The target was a PucR family transcriptional regulator from Bacillus, and the shown sequence may be only one domain of it. The binder was a minibinder of 63 residues. All structures and outcomes below came from a structural model; they are plausible predictions, and none was measured.

Target sequence: MVKGDMGIVLMEETGSWSKMSGRLLSFLKQLQMLVSIQANHTISFGVSLTSCRTTHLSEGYSEALEALQAGHLSSQAEYIQFYQAKDVPDLLKLIPRKDLVTFHQMHLHPVYEADQNLLHTLSVYLETHCHISETAKRLSIHRNTVIYRLEKCEELLRISLKDPEATLRLRLALRIQMLLSPHPD

Starting binder sequence: EEDEVTAEVKDGLITFYVKPPGSDKVYTITIRLDDDEPLVLVITFNEGDDGTFFVVPLRPKKN

Here is the predicted structure of the unmutated complex.
């Protein structure tokens, strides 16, 4: 359970969700301005996505904490961050690291270890919805070079890139690689 | 349509005085300026149990 004081402000709801969220955002911005001007401090907010009854504090608190942590990664000194529904990277973070590593090794490692040009070409190919000509254009190389590199990937991975299940696993493995890798220097 | 908010700083506390639109009531929120722990603030939009949760870090400005 989180330590701290809990304040409750009763606000009259005046309409639709969009009007309610706009009123809330305006209120929080007023608090930020007053804290800045009156106390020479900054204040930031992580905001839960859904209404929670006070008897179910842990869900609302967890959402607000995750939102706050996401906003903290921004470059802003103060922020108002709303909780966002989980996307693919968020779901992958729920999996133990060793299982993420095993999946990456099983499905992508042979290309990852062999040649960064193969890996980059494969990644762009998947981003273009498997279009060779668009891949060649983005990489500024001849389409025959793309074809050659993709054939090497198929050989190394022992798959067909025309198989939608294979490309699904590769897209997941690439997302896992992004989670496991530090940013390039 | 906006809330009327003013603030007062006293004795290491900031107090907000909040008047919702169309209301005669003024509500107060008090935050310690020197608190190292996150504040949990629950704001309800109607009378009842439903609300939105905040976790609120407060930090001194740097020059």
């Amino acid at each position: 359970m989180v330590k701290g004081d809990m304040g409750i402000v009763l606000m009259e709801e005046t309409g639709s969700w969009s009007k309610m969220s706009g009123r809330l955002l305006s209120f929080l911005k007023q608090l930020q301005m007053l804290v800045s001007i009156q106390a020479n401090h900054t204040i930031s907010f992580g905001v839960s996505l859904t209404s929670c009854r006070t008897t179910h504090l842990s869900e609302g608190y967890s959402e607000a904490l995750e939102a706050l942590q996401a906003g903290h990664l921004s470059s802003q000194a103060e922020y108002i961050q709303f909780y966002q529904a989980k996307d693919v990277p968020d779901l992958l973070k729920l999996i133990p690291r060793k299982d993420l590593v095993t999946f990456h090794q099983m499905h992508l490692h042979p290309v990852y270890e062999a040649d960064q040009n193969l890996l980059h070409t494969l990644s762009v190919y998947l981003e273009t919805h498997c279009h060779i000509s668009e891949t060649a254009k983005r990489l500024s190389i001849h389409r025959n070079t793309v074809i050659y590199r993709l054939e090497k990937c198929e050989e190394l991975l022992r798959i067909s890139l025309k198989d939608p299940e294979a490309t699904l696993r590769l897209r997941l493995a690439l997302r896992i690689q992004m989670l496991l890798s530090p940013h390039p220097d | 349509e906006e809330d009327e908010v003013t603030a007062e700083v006293k004795d290491g506390l900031i107090t907000f005085y909040v008047k919702p639109p169309g209301s005669d009531k003024v509500y107060t929120i008090t935050i310690r300026l020197d608190d190292d722990e996150p504040l949990v603030l629950v704001i309800t939009f109607n009378e009842g149990d439903d609300g939105t949760f905040f976790v609120v870090p407060l930090r001194p400005k740097k020059n």

The starting design was built largely of strands and was modelled against both strands and helices of the target. Two binder strands did much of the pairing. Residues 40 to 45 ran backbone hydrogen bonds to target residues 7 to 13, and residues 49 to 59 did the same along target residues 42 to 54. Around this framework, binder Val5, Ala7, Ile14 and Phe16 lay against a greasy helical surface that included target Phe27, Leu31, Leu34 and Val35. Binder Val55 reached a second helical patch at target Tyr61, Ala64, Leu65 and Leu68. Polar contacts sat at the rim: binder Asp3 formed a salt bridge with target Arg23, and binder Lys61 hydrogen-bonded to target Ser36.

Each round applied its changes to the running best, which at the outset was this starting design.

### Round 1: Val5Thr

Val5 lies in the first binder strand, where its side chain rested against target Phe27, Gln30 and Leu34. The change put a hydroxyl in place of one methyl group, at nearly the same size.

Val5Thr was predicted to yield a binder that, compared to the running best, gripped the target far less firmly. The running best was kept. The model gave no dependable placement for the variant, so its new contacts cannot be described. A likely reason is that a polar hydroxyl was poorly suited to the largely hydrophobic surface formed by Phe27 and Leu34.

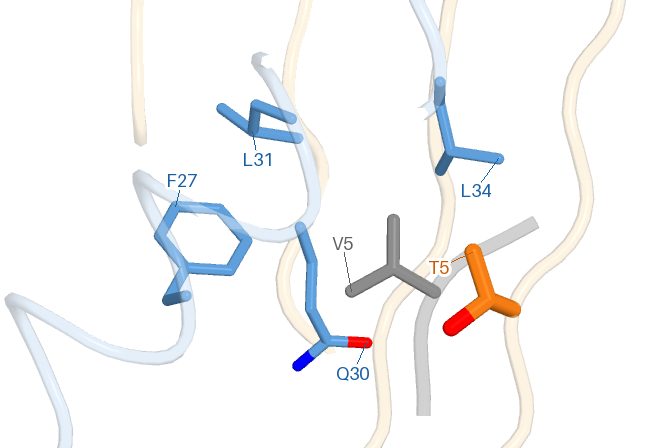
Close-up of Val5Thr laid onto the earlier design's pose, with the old side chain in gray, the new one in orange and target residues Phe27, Gln30, Leu31 and Leu34 in blue. Dashes in these pictures mark polar contacts in a single prediction; the text counts only contacts that most of the models share.

### Round 2: Pro20Phe

Pro20 sits in a binder loop and had only marginal contact with target Leu10 and Arg23. The change replaced a compact, rigid residue with a large aromatic one.

In the presence of Pro20Phe, predicted binding to the target appeared severely diminished, and the running best was unchanged. Again the model settled on no reliable pose. The bulk of the phenylalanine may have been hard to accommodate in this loop, though without a trustworthy structure that remains a guess.

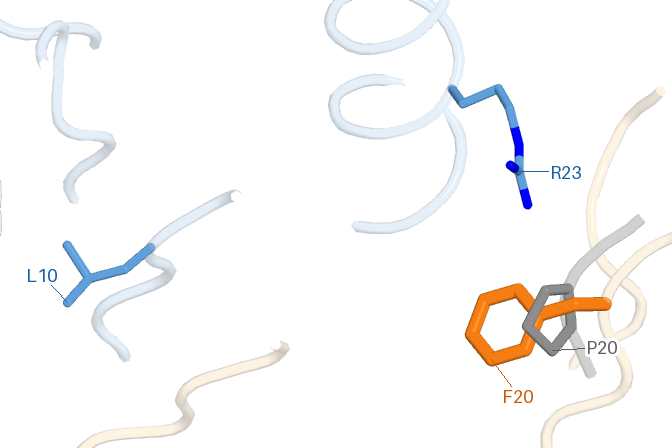
Close-up of Pro20Phe with target residues Leu10 and Arg23.

### Round 3: Glu2Asp

Glu2, in the loop near the binder's start, hydrogen-bonded to target Ser26. The change kept the negative charge and shortened the side chain.

With Glu2Asp engineered into this binder, the target was expected to find it an essentially unchanged partner. The running best stayed as it was. Asp2 still hydrogen-bonded to Ser26, which probably explains the small effect. Some contacts made by binder Ile29 and Val42 disappeared from the model, at no clear cost.

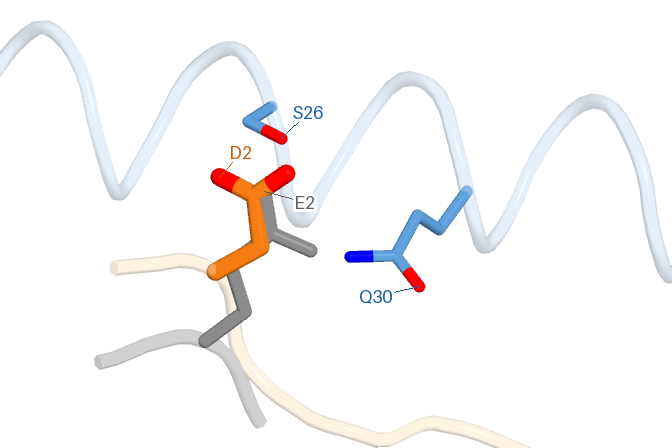
Close-up of Glu2Asp with target residues Ser26 and Gln30.

### Round 4: Val56Ala

Val56 is in the fifth binder strand, and its side chain touched target Ile43 and Phe45. The change trimmed it to a single methyl group.

The predicted effect of Val56Ala on binding was positive, and the variant became the running best. Ala56 still touched Ile43 and Phe45, while neighboring binder Phe53 gained contact with target Tyr61. The smaller side chain may have relieved crowding in this strand, but the contacts alone do not prove it.

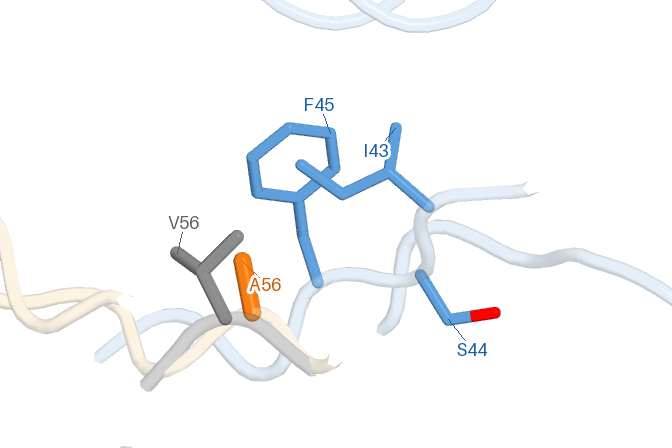
Close-up of Val56Ala with target residues Ile43, Ser44 and Phe45.

### Round 5: Val9Gln/Tyr27Leu

Val9, in the first strand, lay against target Gln38 and Ala39. Tyr27, in the third strand, lay against target Leu10. One change introduced a longer polar side chain; the other removed an aromatic ring and its hydroxyl.

Swapping in Val9Gln/Tyr27Leu was predicted to leave the binder a weaker binder of the target, so the running best was retained. Gln9 kept only Ala39, and Leu27 had no lasting contact with the target. Binder Leu33 also lost a backbone hydrogen bond to target His41. Lost side-chain contact at both positions may have contributed, but the pair was not separated, so neither change can be blamed alone.

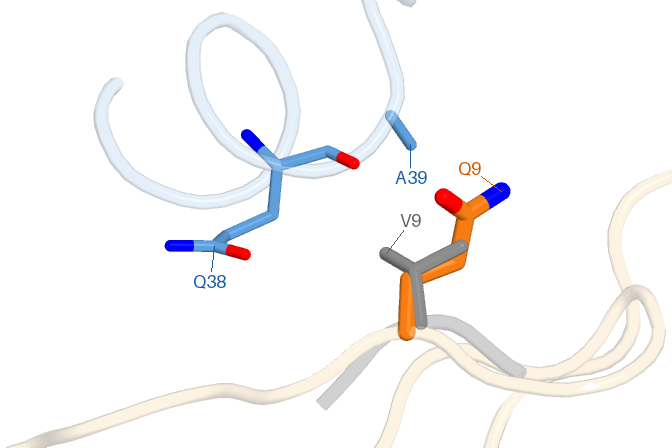
Close-up of Val9Gln with target residues Gln38 and Ala39.

### Round 6: Phe54Ile

Phe54 is in the fifth strand, and its ring lay among target Leu28, Phe45 and Val47. The change substituted a smaller, branched aliphatic side chain.

Phe54Ile was predicted to yield a binder that gripped the target more firmly than the running best, and it was carried forward alongside Val56Ala. Ile54 touched the same three target residues. A less bulky hydrophobic group may simply have fitted this pocket better, since no new contact accounts for the gain.

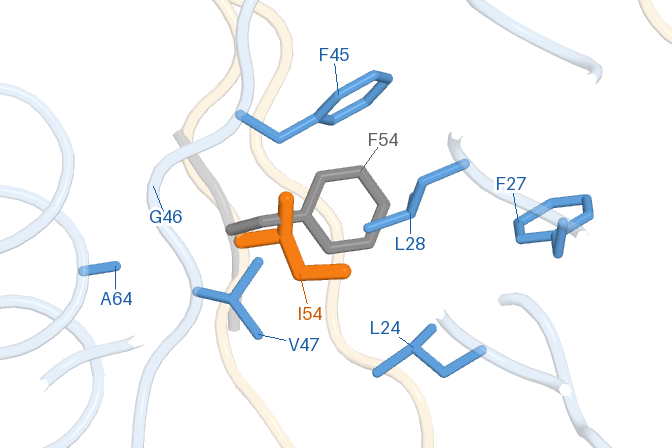
Close-up of Phe54Ile with target residues Leu24, Phe27, Leu28, Phe45, Gly46, Val47 and Ala64.

### Round 7: Pro57Glu

Pro57, in the loop after the fifth strand, paired through its backbone with target Ser44 and touched target Leu68. The change added length and a negative charge.

In the presence of Pro57Glu, predicted binding to the target appeared unaffected, and the running best was not replaced. Glu57 kept both earlier contacts and gained a hydrogen bond to target His72. Elsewhere, binder Pro21 lost its contact with target Arg23, and binder Asp35 came near target Asp5, which carries the same charge. Such losses may have offset the new polar contact.

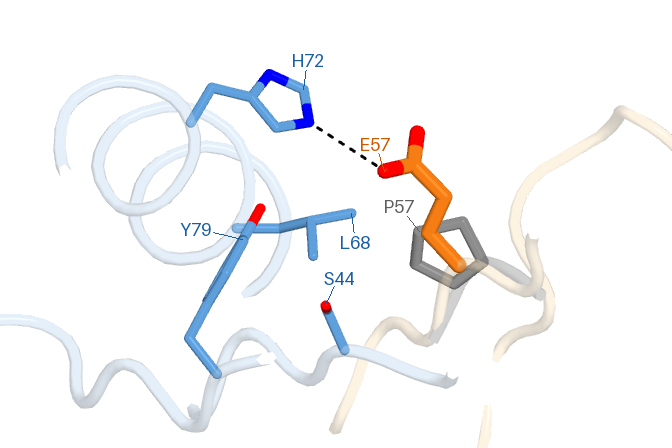
Close-up of Pro57Glu with target residues Ser44, Leu68, His72 and Tyr79.

### Round 8: Glu2Asp/Val40Glu

Glu2 again hydrogen-bonded to target Ser26. Val40, in the fourth strand, touched target Met6 and paired through its backbone with target Gly7. The second change placed a charged side chain where an aliphatic one had been.

With Glu2Asp/Val40Glu engineered into the binder, the target was expected to find it much the same partner as before. The running best remained in place. Asp2 kept its bond to Ser26, and Glu40 kept the backbone pairing but lost Met6. The retained polar and backbone contacts may explain why the pair was tolerated.

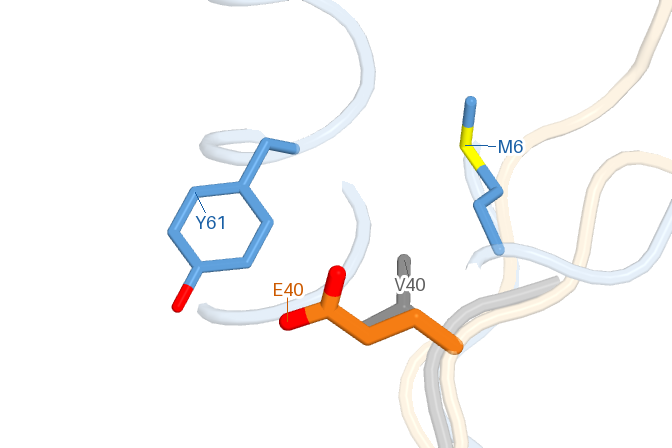
Close-up of Val40Glu with target residues Met6 and Tyr61.

### Round 9: Ala7Pro

Ala7 is in the first strand, where its small side chain lay against target Leu34. The change introduced a ring that ties the side chain back to the backbone.

The predicted effect of Ala7Pro on binding was strongly negative, and the running best was kept. No trustworthy pose emerged. Proline lacks a backbone N-H and usually disrupts strands, so damage to the first strand is a likely cause.

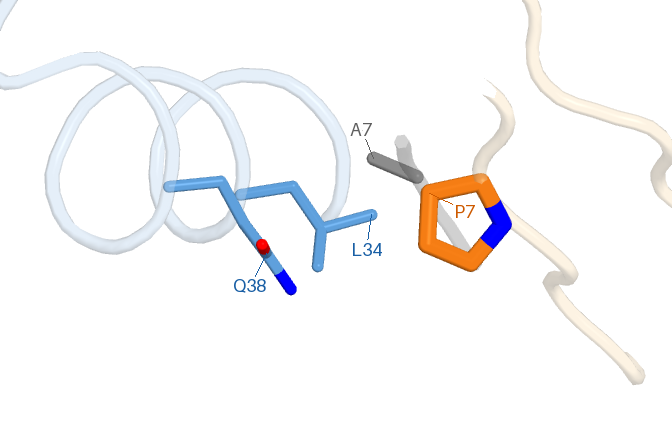
Close-up of Ala7Pro laid onto the earlier design's pose, with target residues Leu34 and Gln38.

### Round 10: Pro60Tyr

Pro60, in the sixth strand, lay against target His41. The change brought in a much larger aromatic side chain with a hydroxyl.

Swapping in Pro60Tyr was predicted to leave the binder a far weaker binder of the target, and the running best stood. The whole pose shifted. Tyr60 paired through its backbone with target Thr42, but binder Phe53 lost its backbone hydrogen bonds to target Ser48 and its contact with Gly60. The larger side chain may have been incompatible with the original docking.

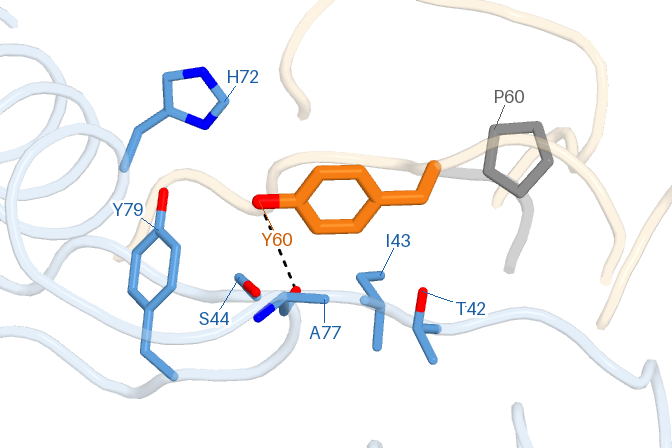
Close-up of Pro60Tyr, with the old binder laid onto the new pose and target residues Thr42, Ile43, Ser44, His72, Ala77 and Tyr79.

### Round 11: Glu37Ile

Glu37 lies in a loop at the interface edge, with only a glancing contact to target Gly4. The change exchanged a negative charge for a hydrophobic side chain.

Glu37Ile was predicted to yield a binder that gripped the target less firmly than the running best, which was therefore retained. Ile37 made only slight contact with target Lys3 and Gly4. Losing a negative charge near the positive Lys3 may have hurt, but contacts this faint do not settle the matter.

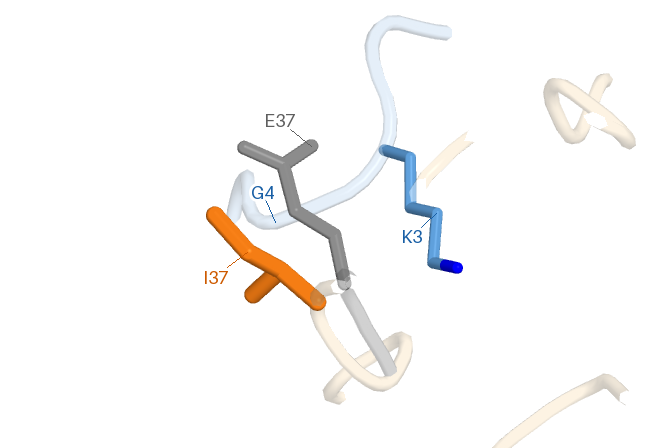
Close-up of Glu37Ile with target residues Lys3 and Gly4.

### Round 12: Asp3Trp/Arg59Glu

Asp3, in the first loop, formed a salt bridge with target Arg23 and a backbone hydrogen bond to target Gln30. Arg59, in the sixth strand, paired through its backbone with target Thr42. One change traded a charge for a large aromatic side chain; the other reversed a charge.

In the presence of Asp3Trp/Arg59Glu, predicted binding to the target appeared enhanced, and both changes joined the running best. Trp3 gave up the salt bridge but touched target Met11, Glu13, Arg23 and Phe27, keeping the backbone bond to Gln30. Glu59 kept its pairing with Thr42. The broad new contact of Trp3 is a plausible source of the gain, though the two changes were never tested apart.

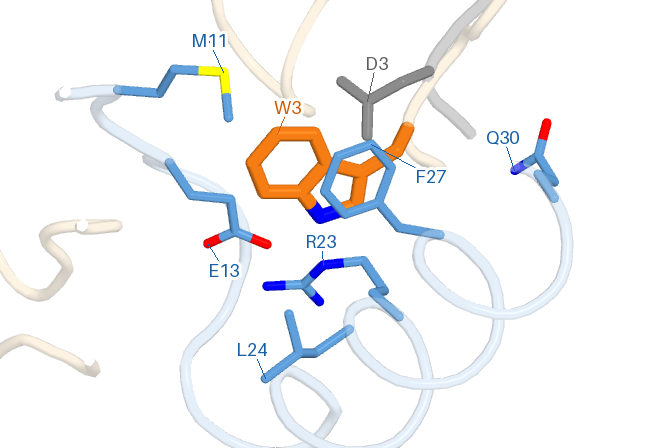
Close-up of Asp3Trp with target residues Met11, Glu13, Arg23, Leu24, Phe27 and Gln30.

### Round 13: Pro57Glu

Pro57 still paired with target Ser44 and touched Leu68. The same change as in round 7 was now made beside Trp3 and Glu59.

With Pro57Glu engineered into this binder, the target was expected to find it a looser partner, and the running best was unchanged. Glu57 again reached His72 with a hydrogen bond. However, Trp3 lost its contact with target Glu13 and its backbone bond to Gln30, and binder Ala7 lost a backbone bond to target Gln38. The added polar contact evidently did not make up for these losses in the model.

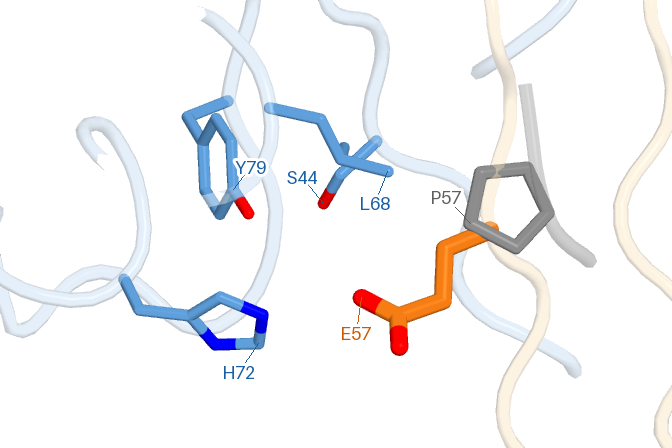
Close-up of Pro57Glu with target residues Ser44, Leu68, His72 and Tyr79.

### Round 14: Glu47Phe

Glu47, in the loop between the fourth and fifth strands, just grazed target Glu12. The change replaced its charge with an aromatic ring.

The predicted effect of Glu47Phe on binding was negative, so the running best was kept. Phe47 did gain contact with target Glu13, Trp17 and Met20, and binder Glu2 formed a salt bridge with Arg23. Yet Trp3 lost Met11 and Glu13, and Ala7 again lost its bond to Gln38. The new aromatic contact may have come at the expense of those around Trp3.

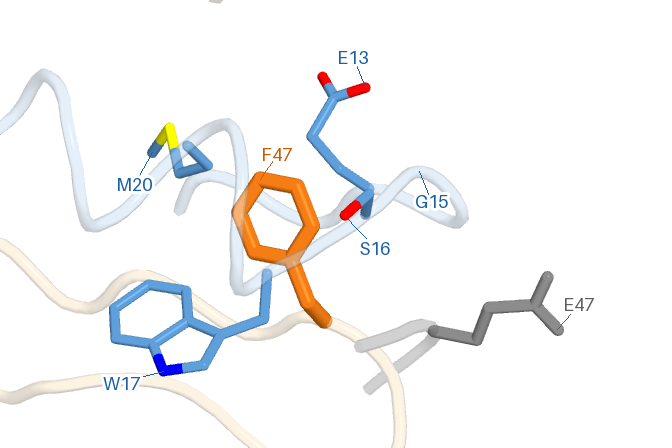
Close-up of Glu47Phe, with the old binder laid onto the new pose and target residues Glu13, Gly15, Ser16, Trp17 and Met20.

### Round 15: Trp3Phe/Glu47Phe

Trp3 touched target Met11, Glu13, Arg23 and Phe27, while Glu47 had its slight contact with Glu12. The pair combined a smaller aromatic side chain at position 3 with the preceding change at position 47.

Swapping in Trp3Phe/Glu47Phe was predicted to leave the binder a weaker binder of the target, and the running best held. Phe3 kept Arg23, Phe27 and the backbone bond to Gln30, and gained Met20, but lost Met11 and Glu13. Phe47 touched Glu13, Gly15, Trp17 and Met20. Since Glu47Phe was already unfavorable alone, the separate effect of Trp3Phe is unknown.

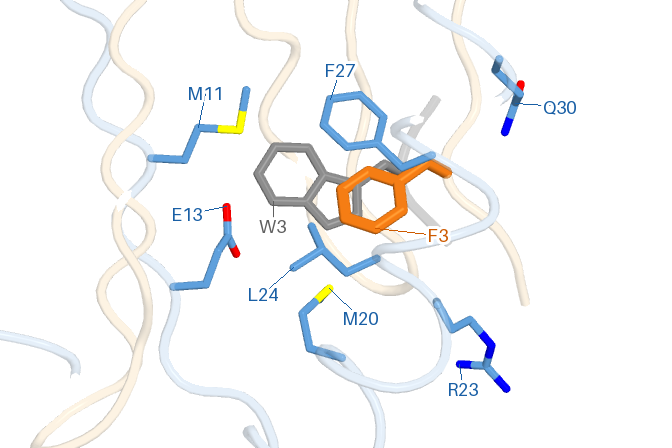
Close-up of Trp3Phe with target residues Met11, Glu13, Met20, Arg23, Leu24, Phe27 and Gln30.

### Round 16: Val40Glu/Pro57Glu

Val40 now touched target Ile8 and Tyr61 and paired through its backbone with target Val9. Pro57 held Ser44 and Leu68 as before. Both changes introduced negative charge.

Val40Glu/Pro57Glu was predicted to yield a binder that gripped the target less firmly than the running best, which was not replaced. Glu40 touched Met6 and Tyr61 but lost the pairing with Val9. Glu57 kept its earlier contacts, this time without a bond to His72. Trp3 also lost Glu13 and Arg23. Pro57Glu alone had already been unfavorable in this background, so no separate penalty can be assigned to Val40Glu.

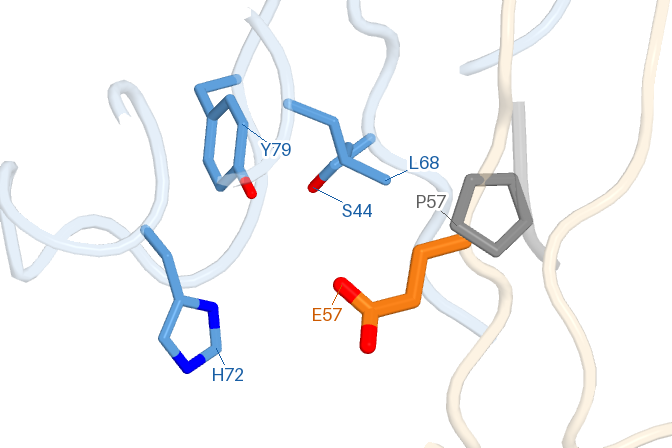
Close-up of Pro57Glu with target residues Ser44, Leu68, His72 and Tyr79.

### The overall best design

The best design carried Val56Ala, Phe54Ile and Asp3Trp/Arg59Glu, and was predicted to bind far better than the starting design.

Final binder sequence: EEWEVTAEVKDGLITFYVKPPGSDKVYTITIRLDDDEPLVLVITFNEGDDGTFIVAPLEPKKN

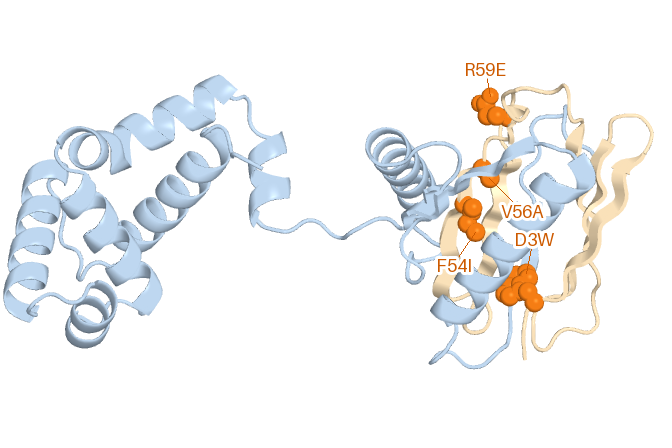
The whole final complex, with the target in pale blue, the binder in pale orange and the side chains that differ from the start as orange spheres.

### What this target wants from a binder

The predictions favor a binder that pairs its strands with the target's exposed strand edges and covers the neighboring helices with well-fitted hydrophobic side chains. In the final model, binder residues 40 to 44 and 51 to 59 carried most of the backbone pairing. Val5 faced target Phe27 and Leu34, where even a small added polarity was predicted to be costly. Ala7 needed a residue compatible with a strand, and proline was not.

In the fifth strand, the predictions favored modest hydrophobic side chains: isoleucine over phenylalanine at position 54, and alanine over valine at position 56. At position 3, a broad aromatic side chain facing Met11, Arg23 and Phe27 looked promising, although its benefit was never separated from that of Glu59. Position 2 tolerated either acidic residue while the bond to Ser26 remained.

The predictions advise against bulky aromatic replacements for Pro20 and Pro60, and against phenylalanine at position 47, despite the contacts it gained. Glu37 was better kept than replaced with isoleucine. Pro57 was the safer choice once Trp3 and Glu59 were present, since glutamate there was neutral earlier but unfavorable later. Val9 and Tyr27 are best left together, as their joint replacement was unfavorable. Glutamate at position 40 remains unresolved. The broader lesson is that a new contact helped little when it accompanied losses elsewhere in the interface.